The site on the N-terminal domain of Stn1, a CST complex subunit from Rhodotorula, posed a problem of mixed chemistry. A binder had to cover a proline-rich loop, a sheet bearing arginines and a largely hydrophobic helix face, burying the greasy parts without leaving charges unpaired. All structures and outcomes here were computed, with each mutation's effect inferred from a predicted interface rather than measured.

Target sequence: MPLPQGVPTSPAQLCLLSSLPPAHSTQPPRVRLVGRVIAYDPEHALALLADGPHGVVVDLSLVLFHQGPAAPRPKDRLMLTGELVLREAPLPLPEVDSSLPPTSTTSPEVDPRVVLVAERSQQCEELDMERWREAVRAVREHGALARGD

Starting binder, a 64-residue minibinder: MESLSEIINLFLKFLDFKEYKGSKEEIEEILREFKEKIKKFKGKIGEVLFELLDLLDEIFDKNN

Co-folded model of the target and the binder:
């Protein structure tokens, strides 16, 4: 169990929704990523986060407990830190707001067995996403070379 | 090499300490070590990591 108040002992990996590391049931990787909220189920504190055609289900229970109960709003851009947990059974996906038109651009590909259990959330509307994506790709590319695979 | 991996890990550790509001002394020490190691490294990774610091600076400061 991660410590709810202390600094984690293992740093979060930067990643993009387009290239998430494999989720794991008992040793989930910690990640830091960015996306927009396109759906939220307040009963279960589950959000659907998207960046283009890619998405992930996010469990915000810990964020609401530690950072306060303010629910995310549709289209909020969030930077999230948390663990990518592989679930035994798929989650029901939060429903996208019915006021948004149903199109392929609002229906990202999501693995319903993967949930990001978020530890921290930051609003980042002003973040330059093209610069962010380019920088994260570069760090991940250099990190792979350093591991010597 | 291990020094590149150490640099990236120090950077990622710095981000966690900033977000979780670790002690000022610890944050400054991590940043100092990071800057010292990045000076010795040739290549574009330093520019990328400083770009990331620039992108993230306003986000982290807004939440203080």
């Amino acid at each position: 169990m991660p410590l709810p108040q202390g600094v984690p002992t293992s740093p979060a990996q930067l990643c993009l929704l387009s290239s998430l590391p494999p989720a794991h049931s008992t040793q989930p990787p910690r990640v830091r990523l960015v996306g927009r909220v396109i759906a939220y189920d307040p009963e279960h504190a589950l959000a659907l986060l998207a960046d283009g055609p890619h998405g992930v289900v996010v469990d915000l229970s810990l964020v609401l407990f530690h950072q306060g109960p303010a629910a995310p709003r549709p289209k909020d851009r969030l930077m999230l830190t948390g663990e990518l947990v592989l679930r035994e059974a798929p989650l029901p996906l939060p429903e996208v707001d019915s006021s948004l038109p149903p199109t392929s651009t609002t229906s990202p590909e999501v693995d319903p067995r993967v949930v990001l259990v978020a530890e921290r959330s930051q609003q980042c509307e002003e973040l330059d996403m093209e610069r962010w994506r380019e920088a994260v790709r570069a760090v991940r590319e250099h990190g792979a070379l350093a591991r010597g695979d | 090499m291990e020094s590149l991996s150490e640099i990236i890990n120090l950077f990622l550790k710095f981000l966690d300490f900033k977000e979780y509001k670790g002690s000022k002394e610890e944050i400054e020490e991590i940043l100092r070590e990071f800057k010292e190691k990045i000076k010795k490294f040739k290549g574009k990774i330093g520019e990328v990591l400083f770009e990331l610091l620039d992108l993230l600076d306003e986000i982290f400061d807004k939440n203080n």

The binder presented its first and third helices. On helix 1, Asp16 and Glu19 met the target's arginines, while Leu12, Phe17 and Tyr20 lay against its N-terminal loop. Helix 3 ran along the target helix bearing Arg131 and Trp132. All mutations below were in the binder.

Checked in silico, p.Leu12Val + p.Glu19Leu looked like a large downgrade. The model could no longer place the binder with confidence. Leu12 had rested on target Pro11 and Leu14, and Glu19 had formed a salt bridge with target Arg32 and hydrogen bonds to Thr81 and Gln122. Leucine can make none of those polar bonds, a plausible cause, although valine's shorter reach may also have mattered.

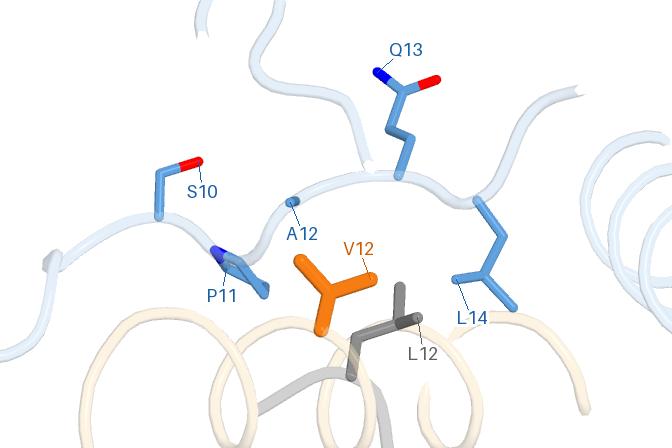
The p.Leu12Val site laid onto the earlier pose, with the old side chain gray, the new one orange and target residues, including Pro11 and Leu14, blue. In every panel, a dashed line is a polar contact in that particular model; the discussion ignores those that don't recur across predictions.

As a result of p.Lys13Arg + p.Leu55Met, predicted affinity increased. On helix 1, Lys13 had only grazed target Pro11, whereas arginine packed against it and hydrogen-bonded to the backbone of target Thr9. On helix 3, Met55 kept leucine's contacts with target Leu127 and Arg131 and added Trp132, as might suit a longer, flexible side chain. Either gain could have offset the lost salt bridge between binder Asp54 and target Arg131. Both mutations were carried forward.

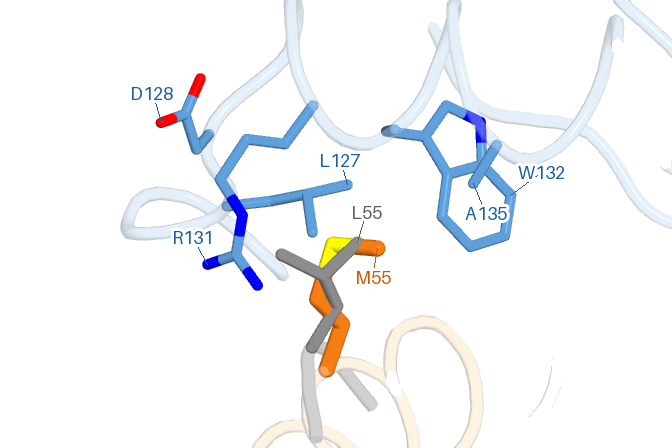
The p.Leu55Met site with target Leu127, Arg131 and Trp132.

In this binder, p.Asp16Leu + p.Ile45Asn sharply reduced predicted binding. No reliable pose emerged. Asp16 had bridged target Arg30 and Arg32 and hydrogen-bonded to the Ala12 backbone, while Ile45, on helix 3, had covered target Val139 and His142. The variant put a hydrocarbon where a charge had been paired and an amide against a largely nonpolar patch, and either mismatch might have sufficed.

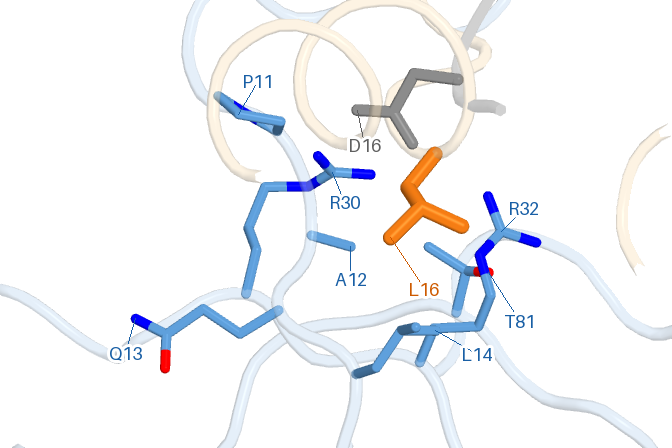
The p.Asp16Leu site laid onto the earlier pose, with target Ala12, Arg30 and Arg32.

Under the p.Arg13Met + p.Met55Leu variant, interaction with the target was predicted to be strongly disfavoured. The docking became uncertain. Methionine could not reproduce Arg13's hydrogen bond to the target backbone, and leucine had not reached target Trp132 when it last occupied position 55. Still, the starting binder had docked with Leu55 and without that bond, so these contacts did not explain the size of the drop.

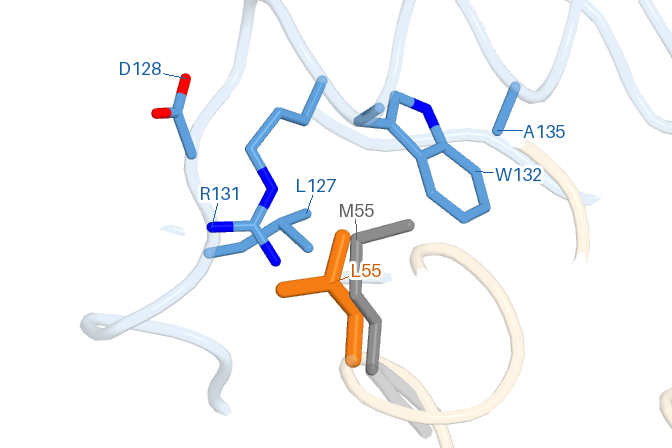
The p.Met55Leu site with target Leu127, Arg131 and Trp132.

In silico, p.Leu12Gln + p.Tyr20Phe looked like an upgrade. Gln12 packed on target Pro11 and Leu14 just as leucine had. Phe20 gave up tyrosine's hydrogen bonds to target Arg30 and Glu119, but stayed against Val7, Pro8 and Arg120 and now also packed on Thr81 and Glu119. The ring therefore seemed to matter more than the hydroxyl. Elsewhere, binder Met1 and Ser5 reached target His142 as Ile45 left it, so the gain had no single clear source. This became the best design so far.

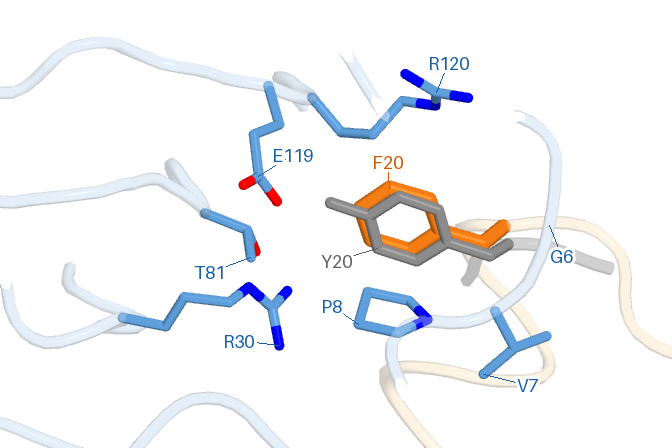
The p.Tyr20Phe site with target Val7, Pro8, Thr81, Glu119 and Arg120.

With p.Glu51Phe + p.Leu52Trp, predicted affinity fell steeply. The model found no convincing arrangement of the chains. On helix 3, Glu51 had paired with target Arg131, and Leu52 had fitted against Arg131 and Trp132. Two adjacent aromatic side chains may have crowded the helices apart, besides removing the salt bridge.

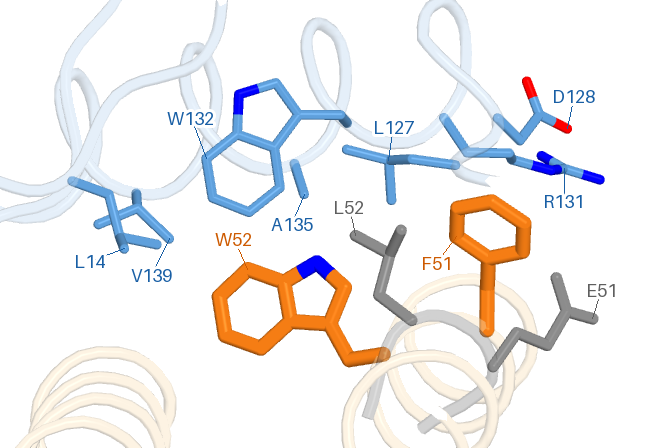
The p.Glu51Phe and p.Leu52Trp sites laid onto the earlier pose, with target Arg131, Trp132 and Ala135.

In the model, p.Glu51Phe + p.Ile59Val greatly weakened binding. Phe51 packed on target Arg131, Trp132 and Ala135, but without the salt bridge. Val59, near the end of helix 3, lost isoleucine's hold on target Cys124, Glu126 and Leu127. The whole binder shifted, and its N-terminal residues left target His142. The new aromatic packing apparently did not compensate.

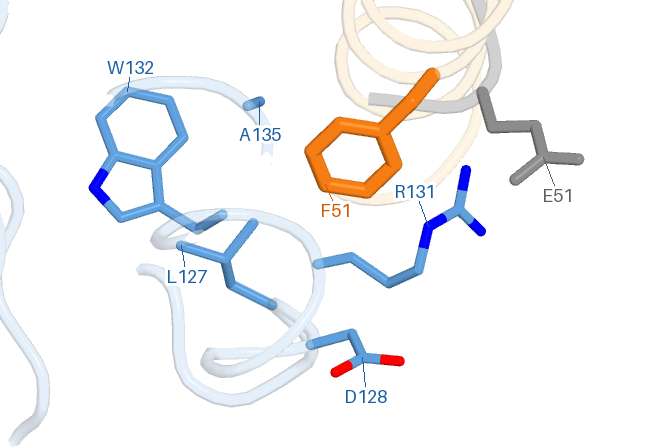
The p.Glu51Phe site with target Arg131, Trp132 and Ala135.

With p.Arg13Gln + p.Phe20Leu, interaction was predicted to be disfavoured. Gln13 no longer held target Pro11, and Leu20 merely brushed target Pro2, Leu3 and Arg120, abandoning the ring's broad seat between loop and sheet. Binder Asp16 also lost its hydrogen bond to the target backbone. Both replacements were smaller, and probably left the loop less well covered.

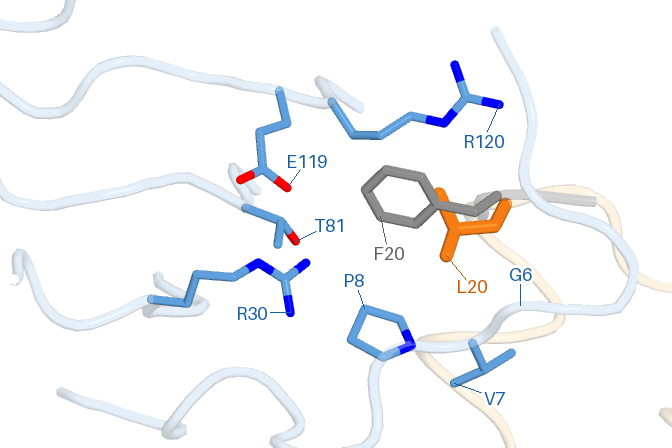
The p.Phe20Leu site with target Val7, Pro8, Glu119 and Arg120.

Checked computationally, p.Lys44Ser + p.Leu49Arg + p.Glu51Lys + p.Ile59Ala looked like a severe downgrade. No dependable complex was predicted. These helix 3 mutations removed the partners of target Glu134 (binder Lys44) and Arg131 (binder Glu51), and cut back the side chain covering target Cys124 and Leu127. Leu49 had only skimmed target Ala135. Repulsion between the new Lys51 and Arg131 was one likely contributor among several.

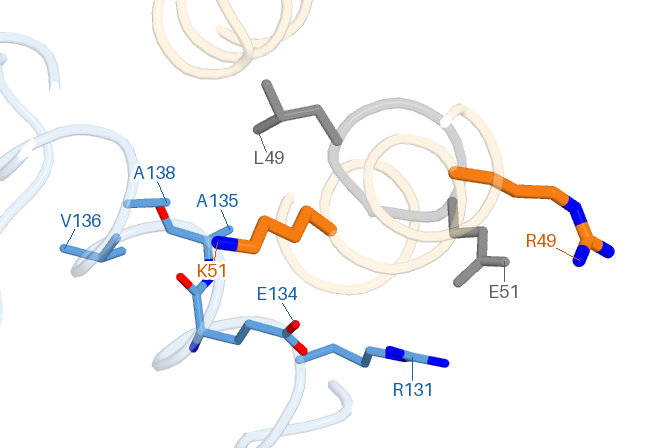
The p.Leu49Arg and p.Glu51Lys sites laid onto the earlier pose, with target Arg131, Glu134 and Ala135.

As a result of p.Glu19Asp + p.Ile59Val, predicted affinity decreased greatly. Asp19 kept the salt bridge to target Arg32 and the hydrogen bond to Gln122, but lost the one to Thr81. Val59 touched target Gln122 and Cys124 but no longer Glu126 or Leu127, and several helix 1 contacts with target His142 disappeared. Each side chain was just one carbon shorter, suggesting that reach mattered even when charge was preserved.

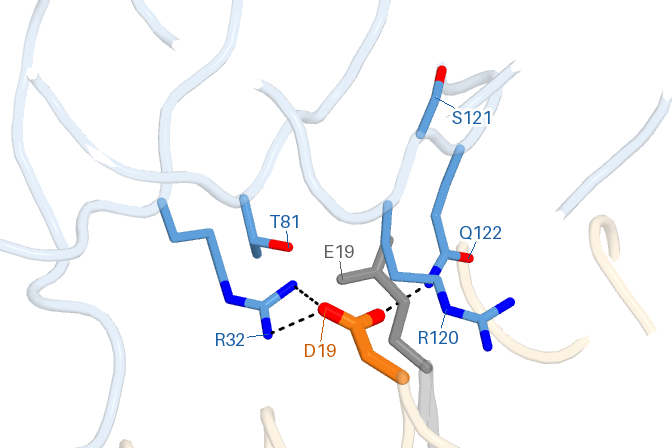
The p.Glu19Asp site with target Arg32, Thr81 and Gln122.

In this binder, p.Ser5Glu + p.Phe11Leu + p.Phe17Tyr + p.Leu56Val boosted predicted binding. On helix 1, Glu5 traded serine's hydrogen bond to target His142 for packing on Arg147, a complementary charge. Leu11 largely withdrew from target Leu14, while Tyr17 stayed on Val7. On helix 3, Val56 kept target Met79 and exchanged Leu127 for Trp132. Binder Gln12 now hydrogen-bonded to the backbone of target Leu14, and binder Leu15 packed on that residue, perhaps using room vacated by the Phe11 ring. All four were carried forward, their separate contributions unresolved.

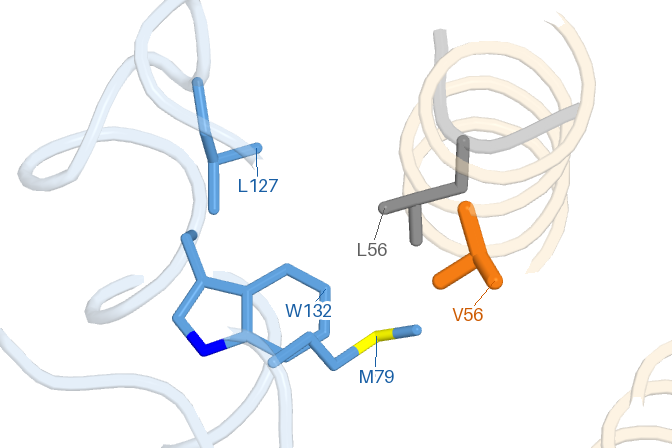
The p.Leu56Val site with target Met79, Leu127 and Trp132.

Under the p.Val48Ile + p.Lys62Ala variant, predicted interaction was essentially unaffected. On helix 3, Ile48 added target Ala138 to valine's contact with Ala135, while Ala62 gave up lysine's salt bridge to target Glu126. Binder Glu5 also paired with target Arg147. Either gains and losses cancelled or these contacts counted for little, and the best design so far stood.

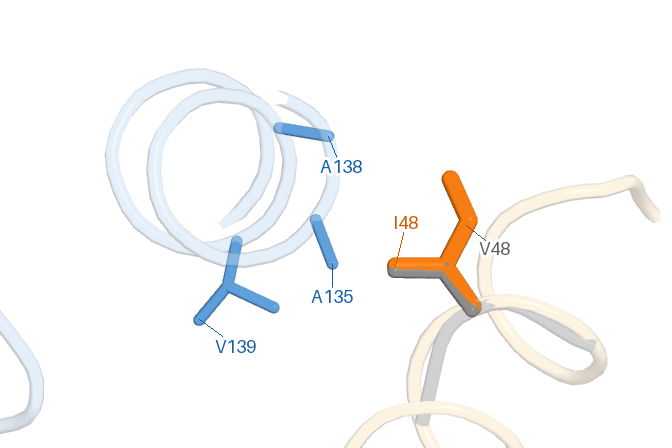
The p.Val48Ile site with target Ala135 and Ala138.

In silico, p.Gln12Ser + p.Tyr17Val + p.Glu58Asn + p.Asn63Ser looked like a large downgrade. Ser12 bonded to the backbone of target Ala12 instead of Leu14, and Val17 lost target Val7. At the end of helix 3, Ser63 bonded to target Gln122 in place of the Gln123 backbone. Asn58 removed a like-charge approach to target Glu126, but any relief was evidently outweighed. Binder Arg13 and Leu15 also lost loop contacts, suggesting that helix 1 had loosened.

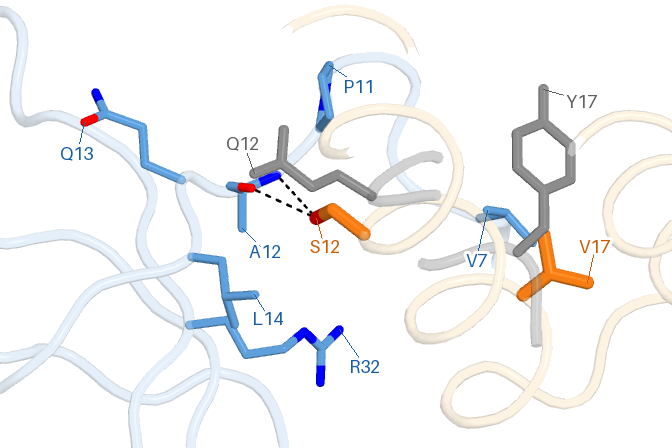
The p.Gln12Ser and p.Tyr17Val sites with target Val7, Pro11, Ala12 and Leu14.

With p.Leu4Glu + p.Gln12Ser + p.Tyr17Ala + p.Asn63Ser, predicted affinity dropped sharply. Glu4 kept leucine's packing on target His142 and added a hydrogen bond, but Ala17 scarcely reached target Val7. Both serines changed partners as before, and binder Arg13 and Leu15 again slipped off the loop. The repetition implicated the shared serines or the missing ring at 17, without separating them.

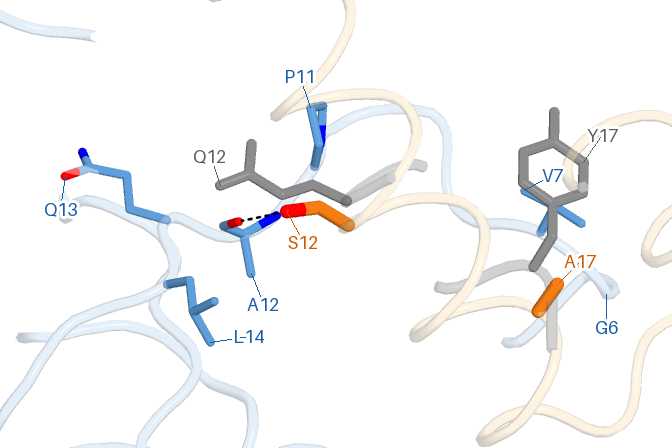
The p.Gln12Ser and p.Tyr17Ala sites with target Val7, Pro11, Ala12 and Leu14.

In this binder, p.Glu26Ser + p.Ile59Val did not appreciably alter predicted binding. Position 26, on helix 2, made no lasting target contact with either residue. Val59 lost target Leu127 but retained Met79, Gln122 and Cys124. Valine's tolerance here suggested that Phe51 and Asp19 had been the greater liabilities in its earlier pairings, though the surrounding sequence had since changed. Neither mutation was kept.

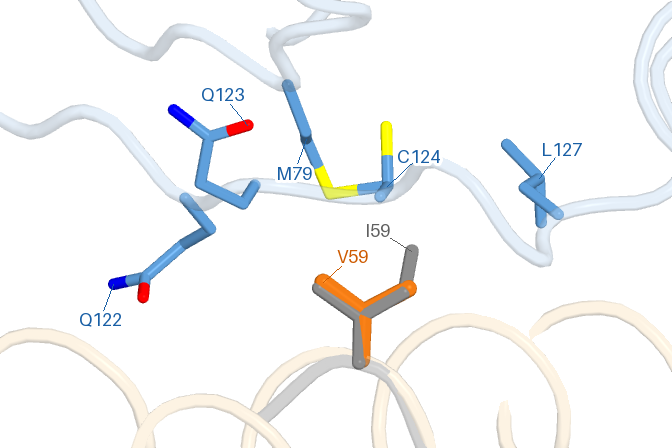
The p.Ile59Val site with target Met79, Gln122, Cys124 and Leu127.

Under the p.Ile8Phe + p.Glu19Arg variant, interaction was predicted to be heavily disfavoured. The binder had no well-defined position. Arginine at 19 replaced the acidic partner of target Arg32 with a like charge, close to Arg120 as well, which probably caused repulsion. Phenylalanine may also have been too bulky where Ile8, on helix 1, had met target Val139.

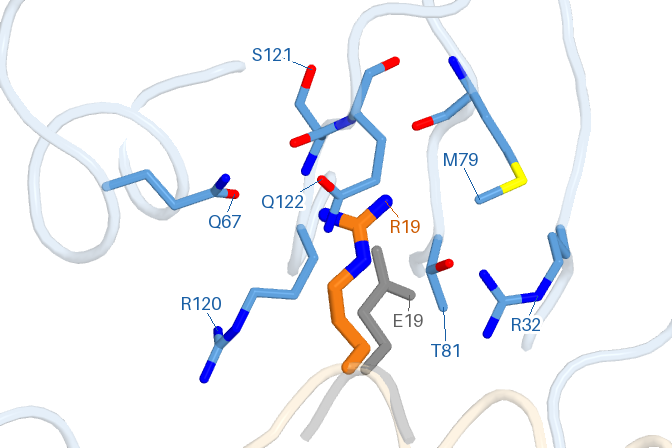
The p.Glu19Arg site laid onto the earlier pose, with target Arg32, Thr81, Arg120 and Gln122.

The best design overall combined p.Ser5Glu + p.Phe11Leu + p.Leu12Gln + p.Lys13Arg + p.Phe17Tyr + p.Tyr20Phe + p.Leu55Met + p.Leu56Val. It had a confidently modelled interface and was predicted to bind far better than the starting binder.

Final sequence: MESLEEIINLLQRFLDYKEFKGSKEEIEEILREFKEKIKKFKGKIGEVLFELLDMVDEIFDKNN

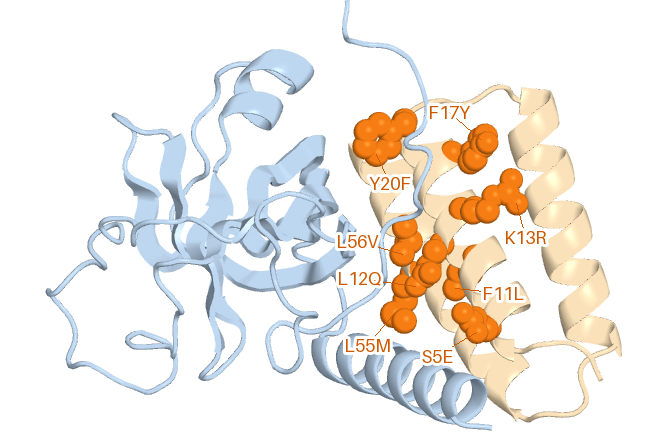
The final complex, with the target pale blue, the binder pale orange and side chains that differ from the start as orange spheres.

Although no mutation was tested alone, the predictions favoured acidic side chains facing the target's arginines: binder Asp16 at Arg30 and Arg32, Glu51 at Arg131, and Glu19, with its full reach, at Arg32, Thr81 and Gln122. Along the target's N-terminal loop, they favoured aromatic rings at binder positions 17 and 20, arginine at 13, and glutamine at 12, long enough to pack and bond to the backbone. Over target Met79, Leu127 and Trp132, they favoured moderately sized hydrophobic residues, namely binder Leu52, Met55, Val56 and isoleucine or valine at 59. Positions 26, 48 and 62 appeared more forgiving. The changes to avoid, judging from the variants predicted to bind less well, were neutralising, reversing or shortening those acids, trimming the side chains that covered the loop, and adding aromatic bulk against the target helix.